Interviewer: Which surface of the target, tetratricopeptide repeat protein 30, does this minibinder cover?

Designer: A mostly helical face, where tyrosines and aliphatic side chains lie among polar and charged ones, plus a neighbouring loop. All structures and binding effects here are computed, not measured.

Interviewer: The target reads: MTAIKDGEYTATIYKLIKDGQYVEAIHILNSQLQKHTKSRAALSLLGYCYYHIQDFTNSAECYEQLTQLHPEVEEYKVYYAQSLYKAGAYPEATKASFVLDNPSSHIKVRRVPSAALKI

The starting binder, our first reference, reads: MSEELRENYLSPTIEKFFMLRMGGLSVSEAARRAIEELGRLARELAGNPKAVAQIERERRIFEEAIREE

Co-folded model of the target and the binder:
Amino acid sequence: MTAIKDGEYTATIYKLIKDGQYVEAIHILNSQLQKHTKSRAALSLLGYCYYHIQDFTNSAECYEQLTQLHPEVEEYKVYYAQSLYKAGAYPEATKASFVLDNPSSHIKVRRVPSAALKI
Amino acid sequence: MSEELRENYLSPTIEKFFMLRMGGLSVSEAARRAIEELGRLARELAGNPKAVAQIERERRIFEEAIREE
Repeated sequence: MTAIKDGEYTATIYKLIKDGQYVEAIHILNSQLQKHTKSRAALSLLGYCYYHIQDFTNSAECYEQLTQLHPEVEEYKVYYAQSLYKAGAYPEATKASFVLDNPSSHIKVRRVPSAALKI
Repeated sequence: MSEELRENYLSPTIEKFFMLRMGGLSVSEAARRAIEELGRLARELAGNPKAVAQIERERRIFEEAIREE
């Protein structure tokens, strides 16, 4: 594992993810979490990287922790449910969908138009 | 809040950038939003030279992302 200077960690992770080098980013993010076990940014990006390499079980674990640590961030609940669904854990995914602030939104087909919400 | 600001290894604005990208915003739009957040943080942390220096380095990351797109 390559040592990263203070202040260069963000740039390194940004470039790895931008270039699709998710496995390398995962190694660094796991190392970051050993030092900063509750880091929101590290855990969120770790789940992001797992999702993109189709490791949906580990992605779901990351977003599950995030929903517990930051229950005010609705996106983490959505990503948790989506990761469970992609992992084939359908009963768990259905239950996770009902926990969202809008119970009728367990029908995820309504999400696409709201992605155009204000910048 | 203070935990995200204490983590000089990984900035909360990079997380915001990638979450916005996941939500469908273009690289340029997500980068502009990250730069806006950095501006807000710079005003909040103006008395902390280490934080200001980190904010300036991150601003360059997102400015370059805009130019490359």

In round one, binder Leu10 goes to Tyr. Is the variant predicted to bind less well?

Designer: Yes, less well. This loop leucine nestles against target Tyr9, Ile13, Ala41 and Ala42. Tyrosine may be too bulky there, though the variant has no reliable pose to confirm it.

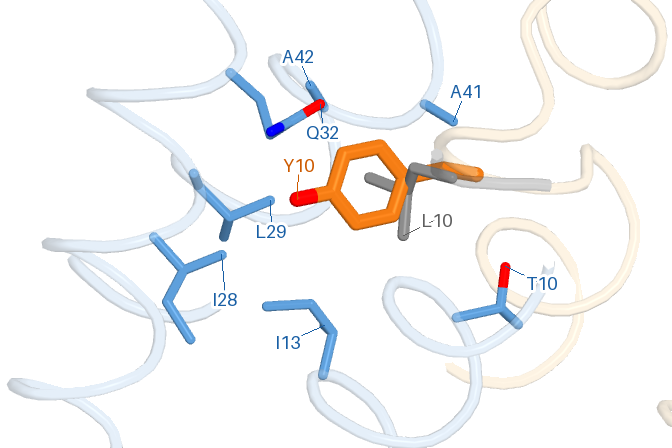
Leu10 to Tyr near target Ile13, Ala41 and Ala42, with the old side chain gray, the new orange and target residues blue. Dashes in these pictures mark polar contacts in a single prediction; only those that persist from model to model count as bonds in the text.

Interviewer: Is predicted binding preserved, improved or reduced following Phe17 to Gly with Glu58 to Arg?

Designer: Sharply reduced. Phe17, in the binder's second helix, rests on target Tyr14, and Glu58, in the fourth, on target Thr10. Glycine removes a ring and can destabilize helices, while arginine reverses a charge. Either could be responsible.

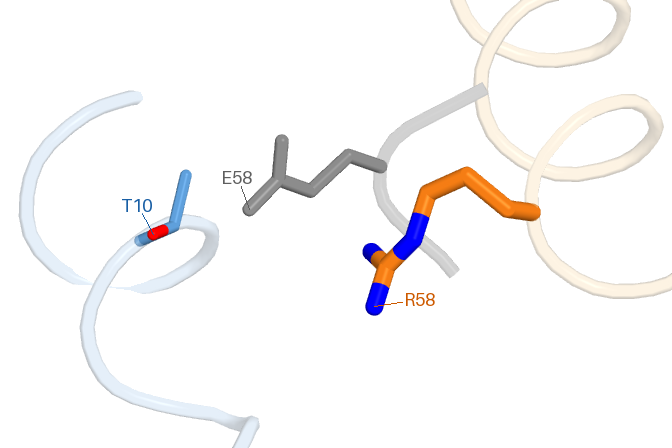
Glu58 to Arg beside target Thr10, overlaid on the reference pose.

Interviewer: Say what Glu7 to Lys with Phe18 to Glu does to the interaction.

Designer: It loosens the modelled interaction. Glu7, in the first helix, touches target His36, while Phe18, in the second, lies among target Tyr14, Ile17, Leu45 and Tyr48. Burying a charge in that greasy patch is probably costly, though the lysine may contribute.

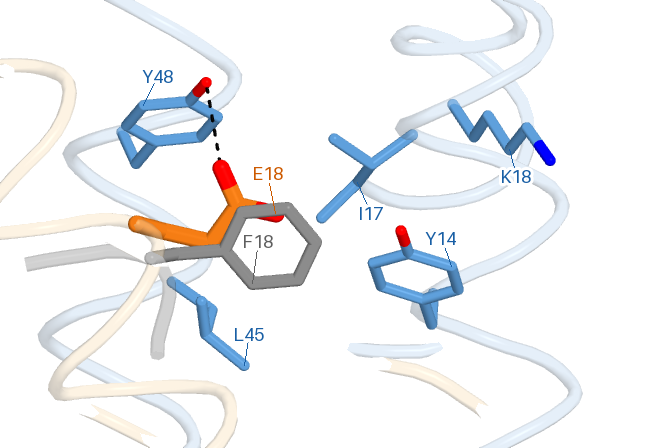
Phe18 to Glu among target Tyr14, Ile17, Leu45 and Tyr48.

Interviewer: What is your best estimate for Ile14 to Leu with Phe17 to Ile: does it strengthen, weaken or preserve binding?

Designer: It weakens it, by this estimate. Ile14 fits against target Thr10, Ile13, Tyr14 and Leu45, and Phe17 also meets that tyrosine. Both replacements remain hydrophobic, so shape may matter.

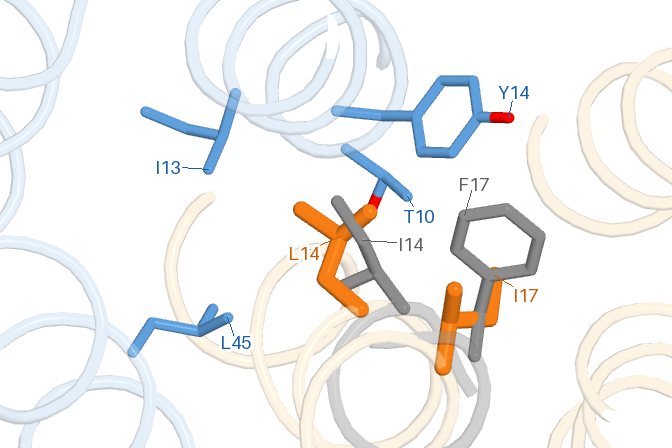
Ile14 to Leu and Phe17 to Ile near target Thr10, Ile13, Tyr14 and Leu45.

Interviewer: Classify Met22 to Ile with Glu58 to Arg as affinity-enhancing, affinity-reducing or neutral.

Designer: Strongly affinity-reducing, as predicted. Met22 reaches from the second helix to target Tyr48 and Tyr79, which a shorter, branched isoleucine might struggle to do. But Arg58 also features in round two, so the blame is uncertain.

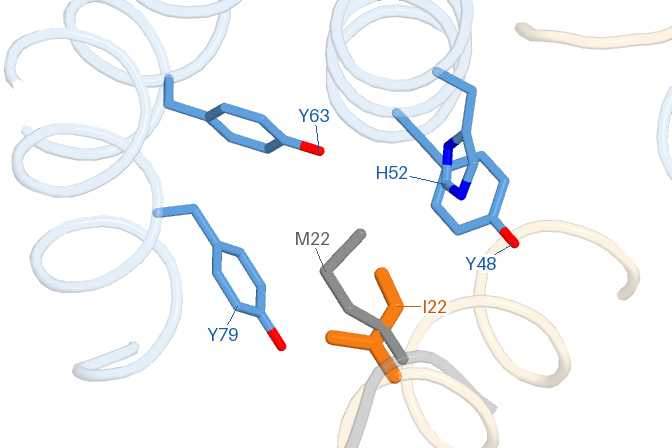
Met22 to Ile near target Tyr48 and Tyr79, overlaid on the reference pose.

Interviewer: Rank Glu15 to Asp with Glu58 to Gln against the reference.

Designer: The reference is expected to bind more strongly. Glu15, in the second helix, forms a salt bridge with target Arg40 and hydrogen bonds with target Ser44 and Tyr76. Aspartate keeps the charge with less reach, while Gln58 removes a charge beside target Thr10. Their effects can't be separated.

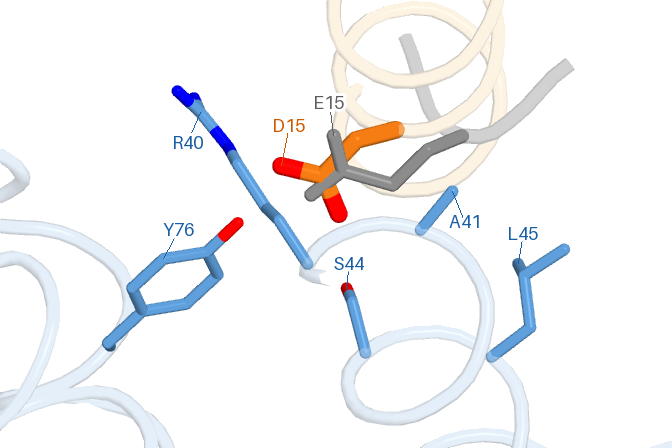
Glu15 to Asp near target Arg40, Ser44 and Tyr76, overlaid on the reference pose.

Interviewer: Does Gly23 to Lys with Glu29 to Val bind less well?

Designer: No, about as well in the prediction, so the reference stays. Lys23 adds a salt bridge to target Glu75 where glycine has no steady contact, and position 29, in the third helix, stays off the interface. Exposed salt bridges often gain little because water competes for the charges.

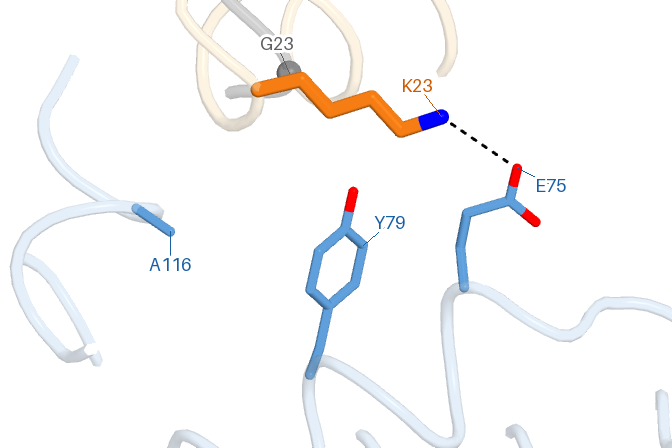
Gly23 to Lys near target Glu75 and Tyr79.

Interviewer: Is binding preserved, improved or reduced following Glu15 to Ser?

Designer: Improved, in the model, and this becomes the reference. Serine gives up the salt bridge to target Arg40 and sits against target Ser44 and Leu45. The binder shifts: Pro12 gains target Arg40, Phe18 gains target Lys18, and Met22 gains target His52. Meanwhile Leu10 leaves the two target alanines, and Ser11 loses a backbone hydrogen bond to target Thr10. I infer that a small, uncharged residue lets the helix settle more comfortably.

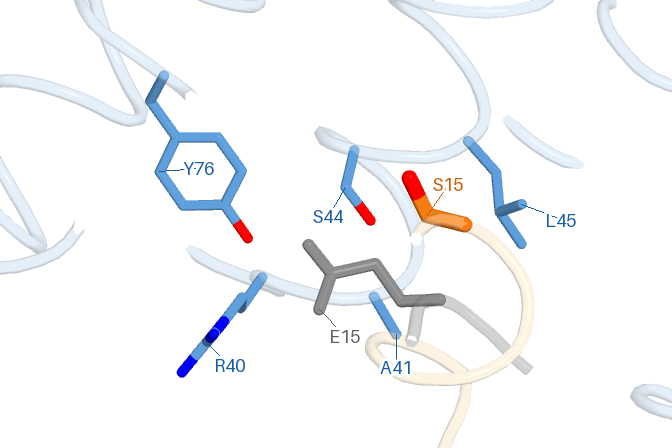
Glu15 to Ser near target Arg40, Ser44 and Leu45.

Interviewer: What does Pro12 to Glu with Phe18 to Val do to the interaction?

Designer: It loosens it greatly, according to the prediction. Glu12 forms a salt bridge with target Arg40, but Val18 reaches only target Leu45 and Tyr48, abandoning Tyr14, Ile17 and Lys18. The pose moves, drawing Ser15 off target Ser44 and Leu45. The new charge pair apparently can't offset the lost packing.

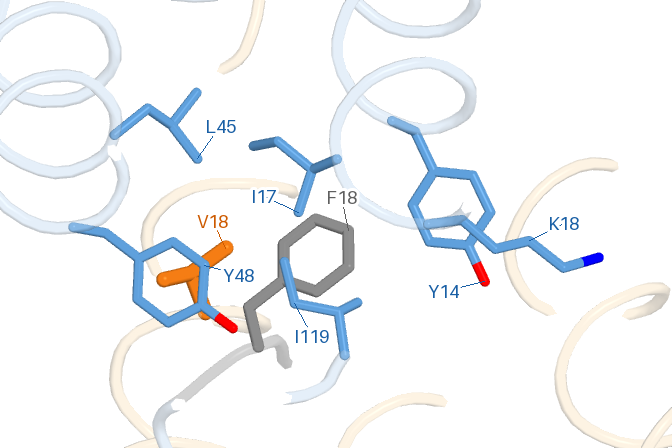
Phe18 to Val near target Tyr14, Ile17, Leu45 and Tyr48.

Interviewer: Your best estimate for Ser11 to Gly with Met22 to Leu?

Designer: Much weaker binding, by this estimate. Ser11 touches target Ala41, and Met22 now lies against target Tyr48, His52 and Ile119. Glycine could slacken the binder's loop, or leucine could fit less well than flexible methionine.

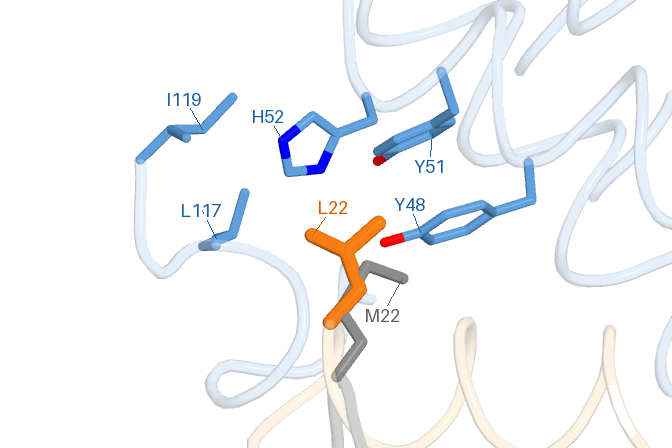
Met22 to Leu near target Tyr48, His52 and Ile119.

Interviewer: How would you classify Phe18 to Arg with Glu58 to Leu?

Designer: As heavily affinity-reducing in the model. Arginine brings positive charge to a largely nonpolar site bordering target Lys18, a plausible mismatch. Leu58 also changes the contact with target Thr10, and no dependable pose emerges.

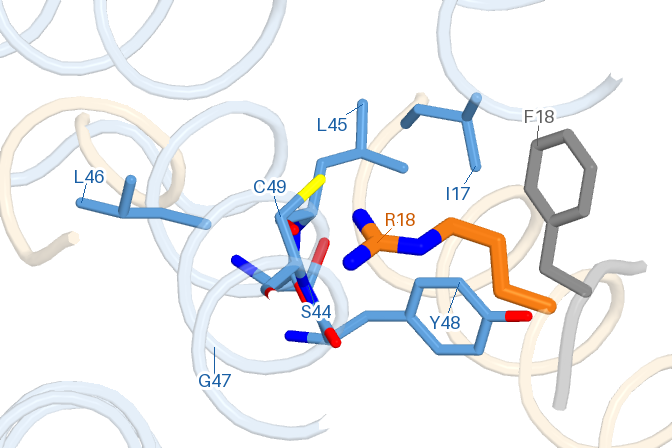
Phe18 to Arg near target Ile17, Leu45 and Tyr48, overlaid on the reference pose.

Interviewer: Which binds more strongly, the reference or Ile14 to Leu with Phe18 to Lys?

Designer: The reference, by a wide predicted margin. Leucine alters the branching against target Thr10, Tyr14 and Leu45, and lysine replaces the ring with a charged chain. Both may disturb the same hydrophobic patch.

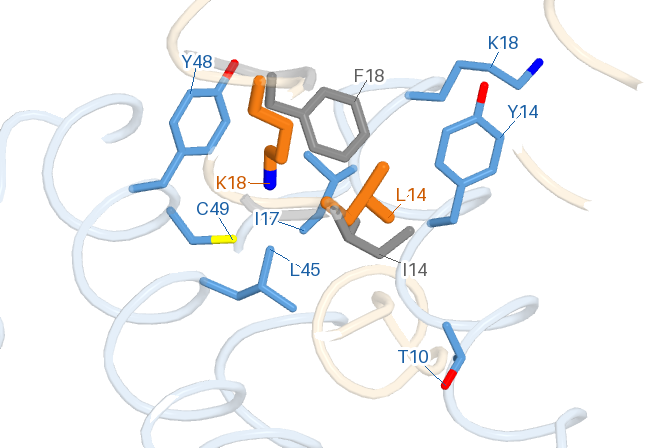
Ile14 to Leu and Phe18 to Lys near target Tyr14, Leu45 and Tyr48, overlaid on the reference pose.

Interviewer: Does Asn8 to Ala with Glu58 to Gln bind less well?

Designer: Yes, far less well, computationally. Asn8, in the binder's loop, only grazes target Asp6 and Gly7, and Glu58 meets just target Thr10. These sparse contacts don't explain so large a drop.

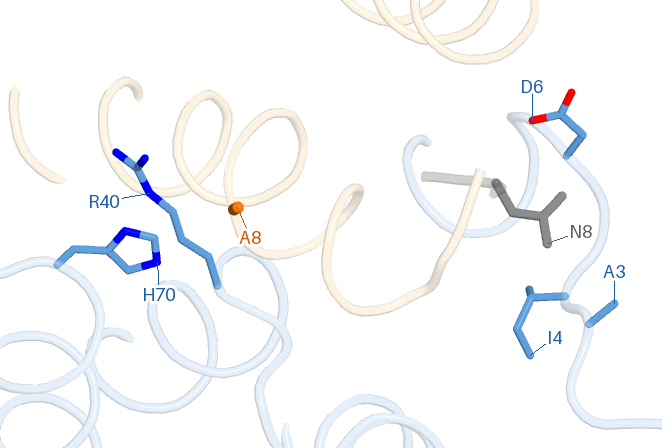
Asn8 to Ala near target Asp6, overlaid on the reference pose.

Interviewer: Is binding preserved, improved or reduced after Phe18 to Arg with Met19 to Phe?

Designer: Greatly reduced, the model suggests. Position 18 again trades its ring for a charge. Met19 lies against target Tyr48 and Tyr79, where a rigid phenylalanine might crowd, but its own effect is unknown.

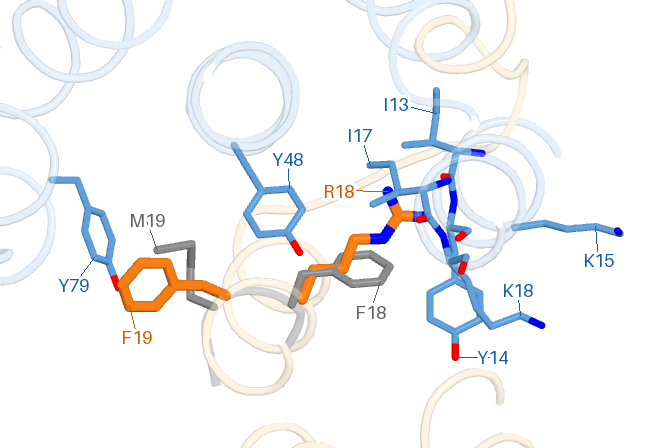
Phe18 to Arg and Met19 to Phe near target Tyr14, Tyr48 and Tyr79, overlaid on the reference pose.

Interviewer: Say what Phe18 to Met does by itself.

Designer: It loosens the predicted interaction severely. Methionine is hydrophobic and this swap comes alone, so greasiness seems insufficient. The broad, flat ring probably matters for spanning target Tyr14, Ile17, Lys18 and Tyr48.

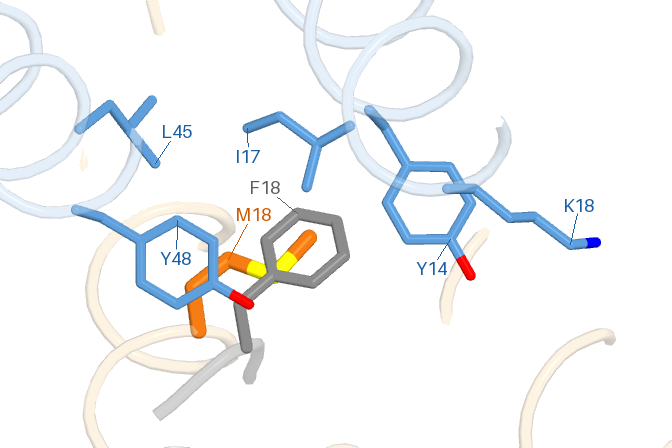
Phe18 to Met among target Tyr14, Ile17, Lys18 and Tyr48.

Interviewer: Would you estimate that Asn8 to Gly with Phe17 to Tyr strengthens, weakens or preserves binding?

Designer: It strengthens it greatly, by this estimate, and becomes the reference. Gly8 has no steady target contact, Tyr17 keeps a ring on target Tyr14, and binder Tyr9 gains contact with target His36. Glycine may let the loop bend favorably, or tyrosine may suit a partly exposed site. Neither earns the credit alone.

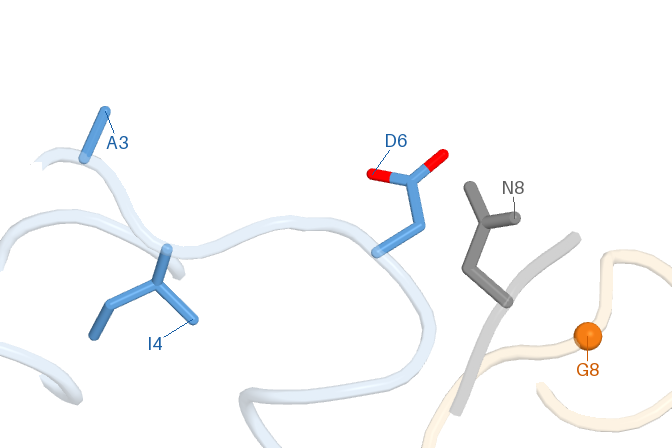
Asn8 to Gly near target Ala3, Ile4 and Asp6.

Interviewer: Classify Glu4 to Arg with Tyr9 to His.

Designer: Markedly affinity-reducing, as modelled. Glu4, in the first helix, hydrogen bonds to target Ser39 and the backbone of target Arg40 and Ala41. Arginine, a poor hydrogen-bond acceptor, keeps none of this. His9 still touches target His36 but loses tyrosine's hydrogen bond to target Gln32, and the pose shifts.

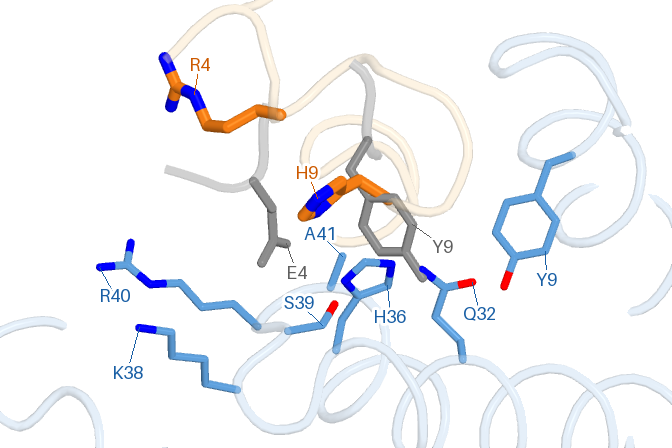
Glu4 to Arg and Tyr9 to His near target Gln32, His36, Ser39 and Arg40.

Interviewer: Which design comes out best overall?

Designer: The one carrying Glu15 to Ser, Asn8 to Gly and Phe17 to Tyr. It has a confident modelled interface and is predicted to bind far better than the start. It reads: MSEELREGYLSPTISKYFMLRMGGLSVSEAARRAIEELGRLARELAGNPKAVAQIERERRIFEEAIREE

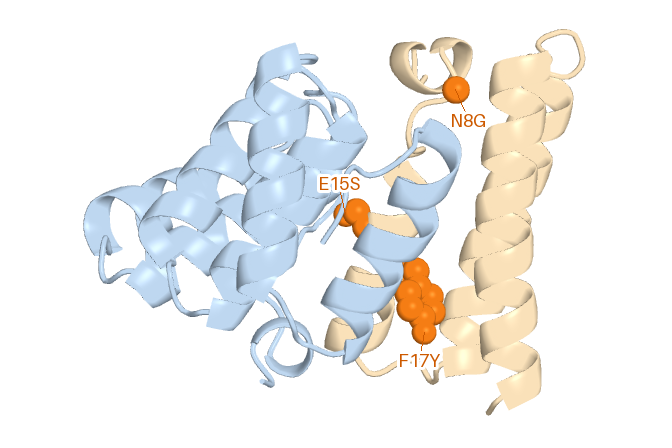
The final complex, with the target pale blue, the binder pale orange and the changed side chains as orange spheres.

Interviewer: What does this target want from a binder?

Designer: The predictions favor a hydrophobic second helix centered on Phe18, whose ring covers target Tyr14, Ile17 and Tyr48. Around it, they favor keeping Ile14 against target Leu45, an aromatic residue at 17, and flexible Met19 and Met22 around target Tyr48, though those are only changed in pairs. Position 15 does best with small, neutral serine beside target Ser44. At the edge, Glu4 and Tyr9 supply hydrogen bonds, and Gly8 does well together with Tyr17.

Avoid charged or smaller residues at 18 and added bulk at 10. Be wary of replacing Glu58, since every variant that does so fares worse, albeit always with a second swap. And don't give up close packing for a salt bridge, as neither variant that adds one improves predicted binding.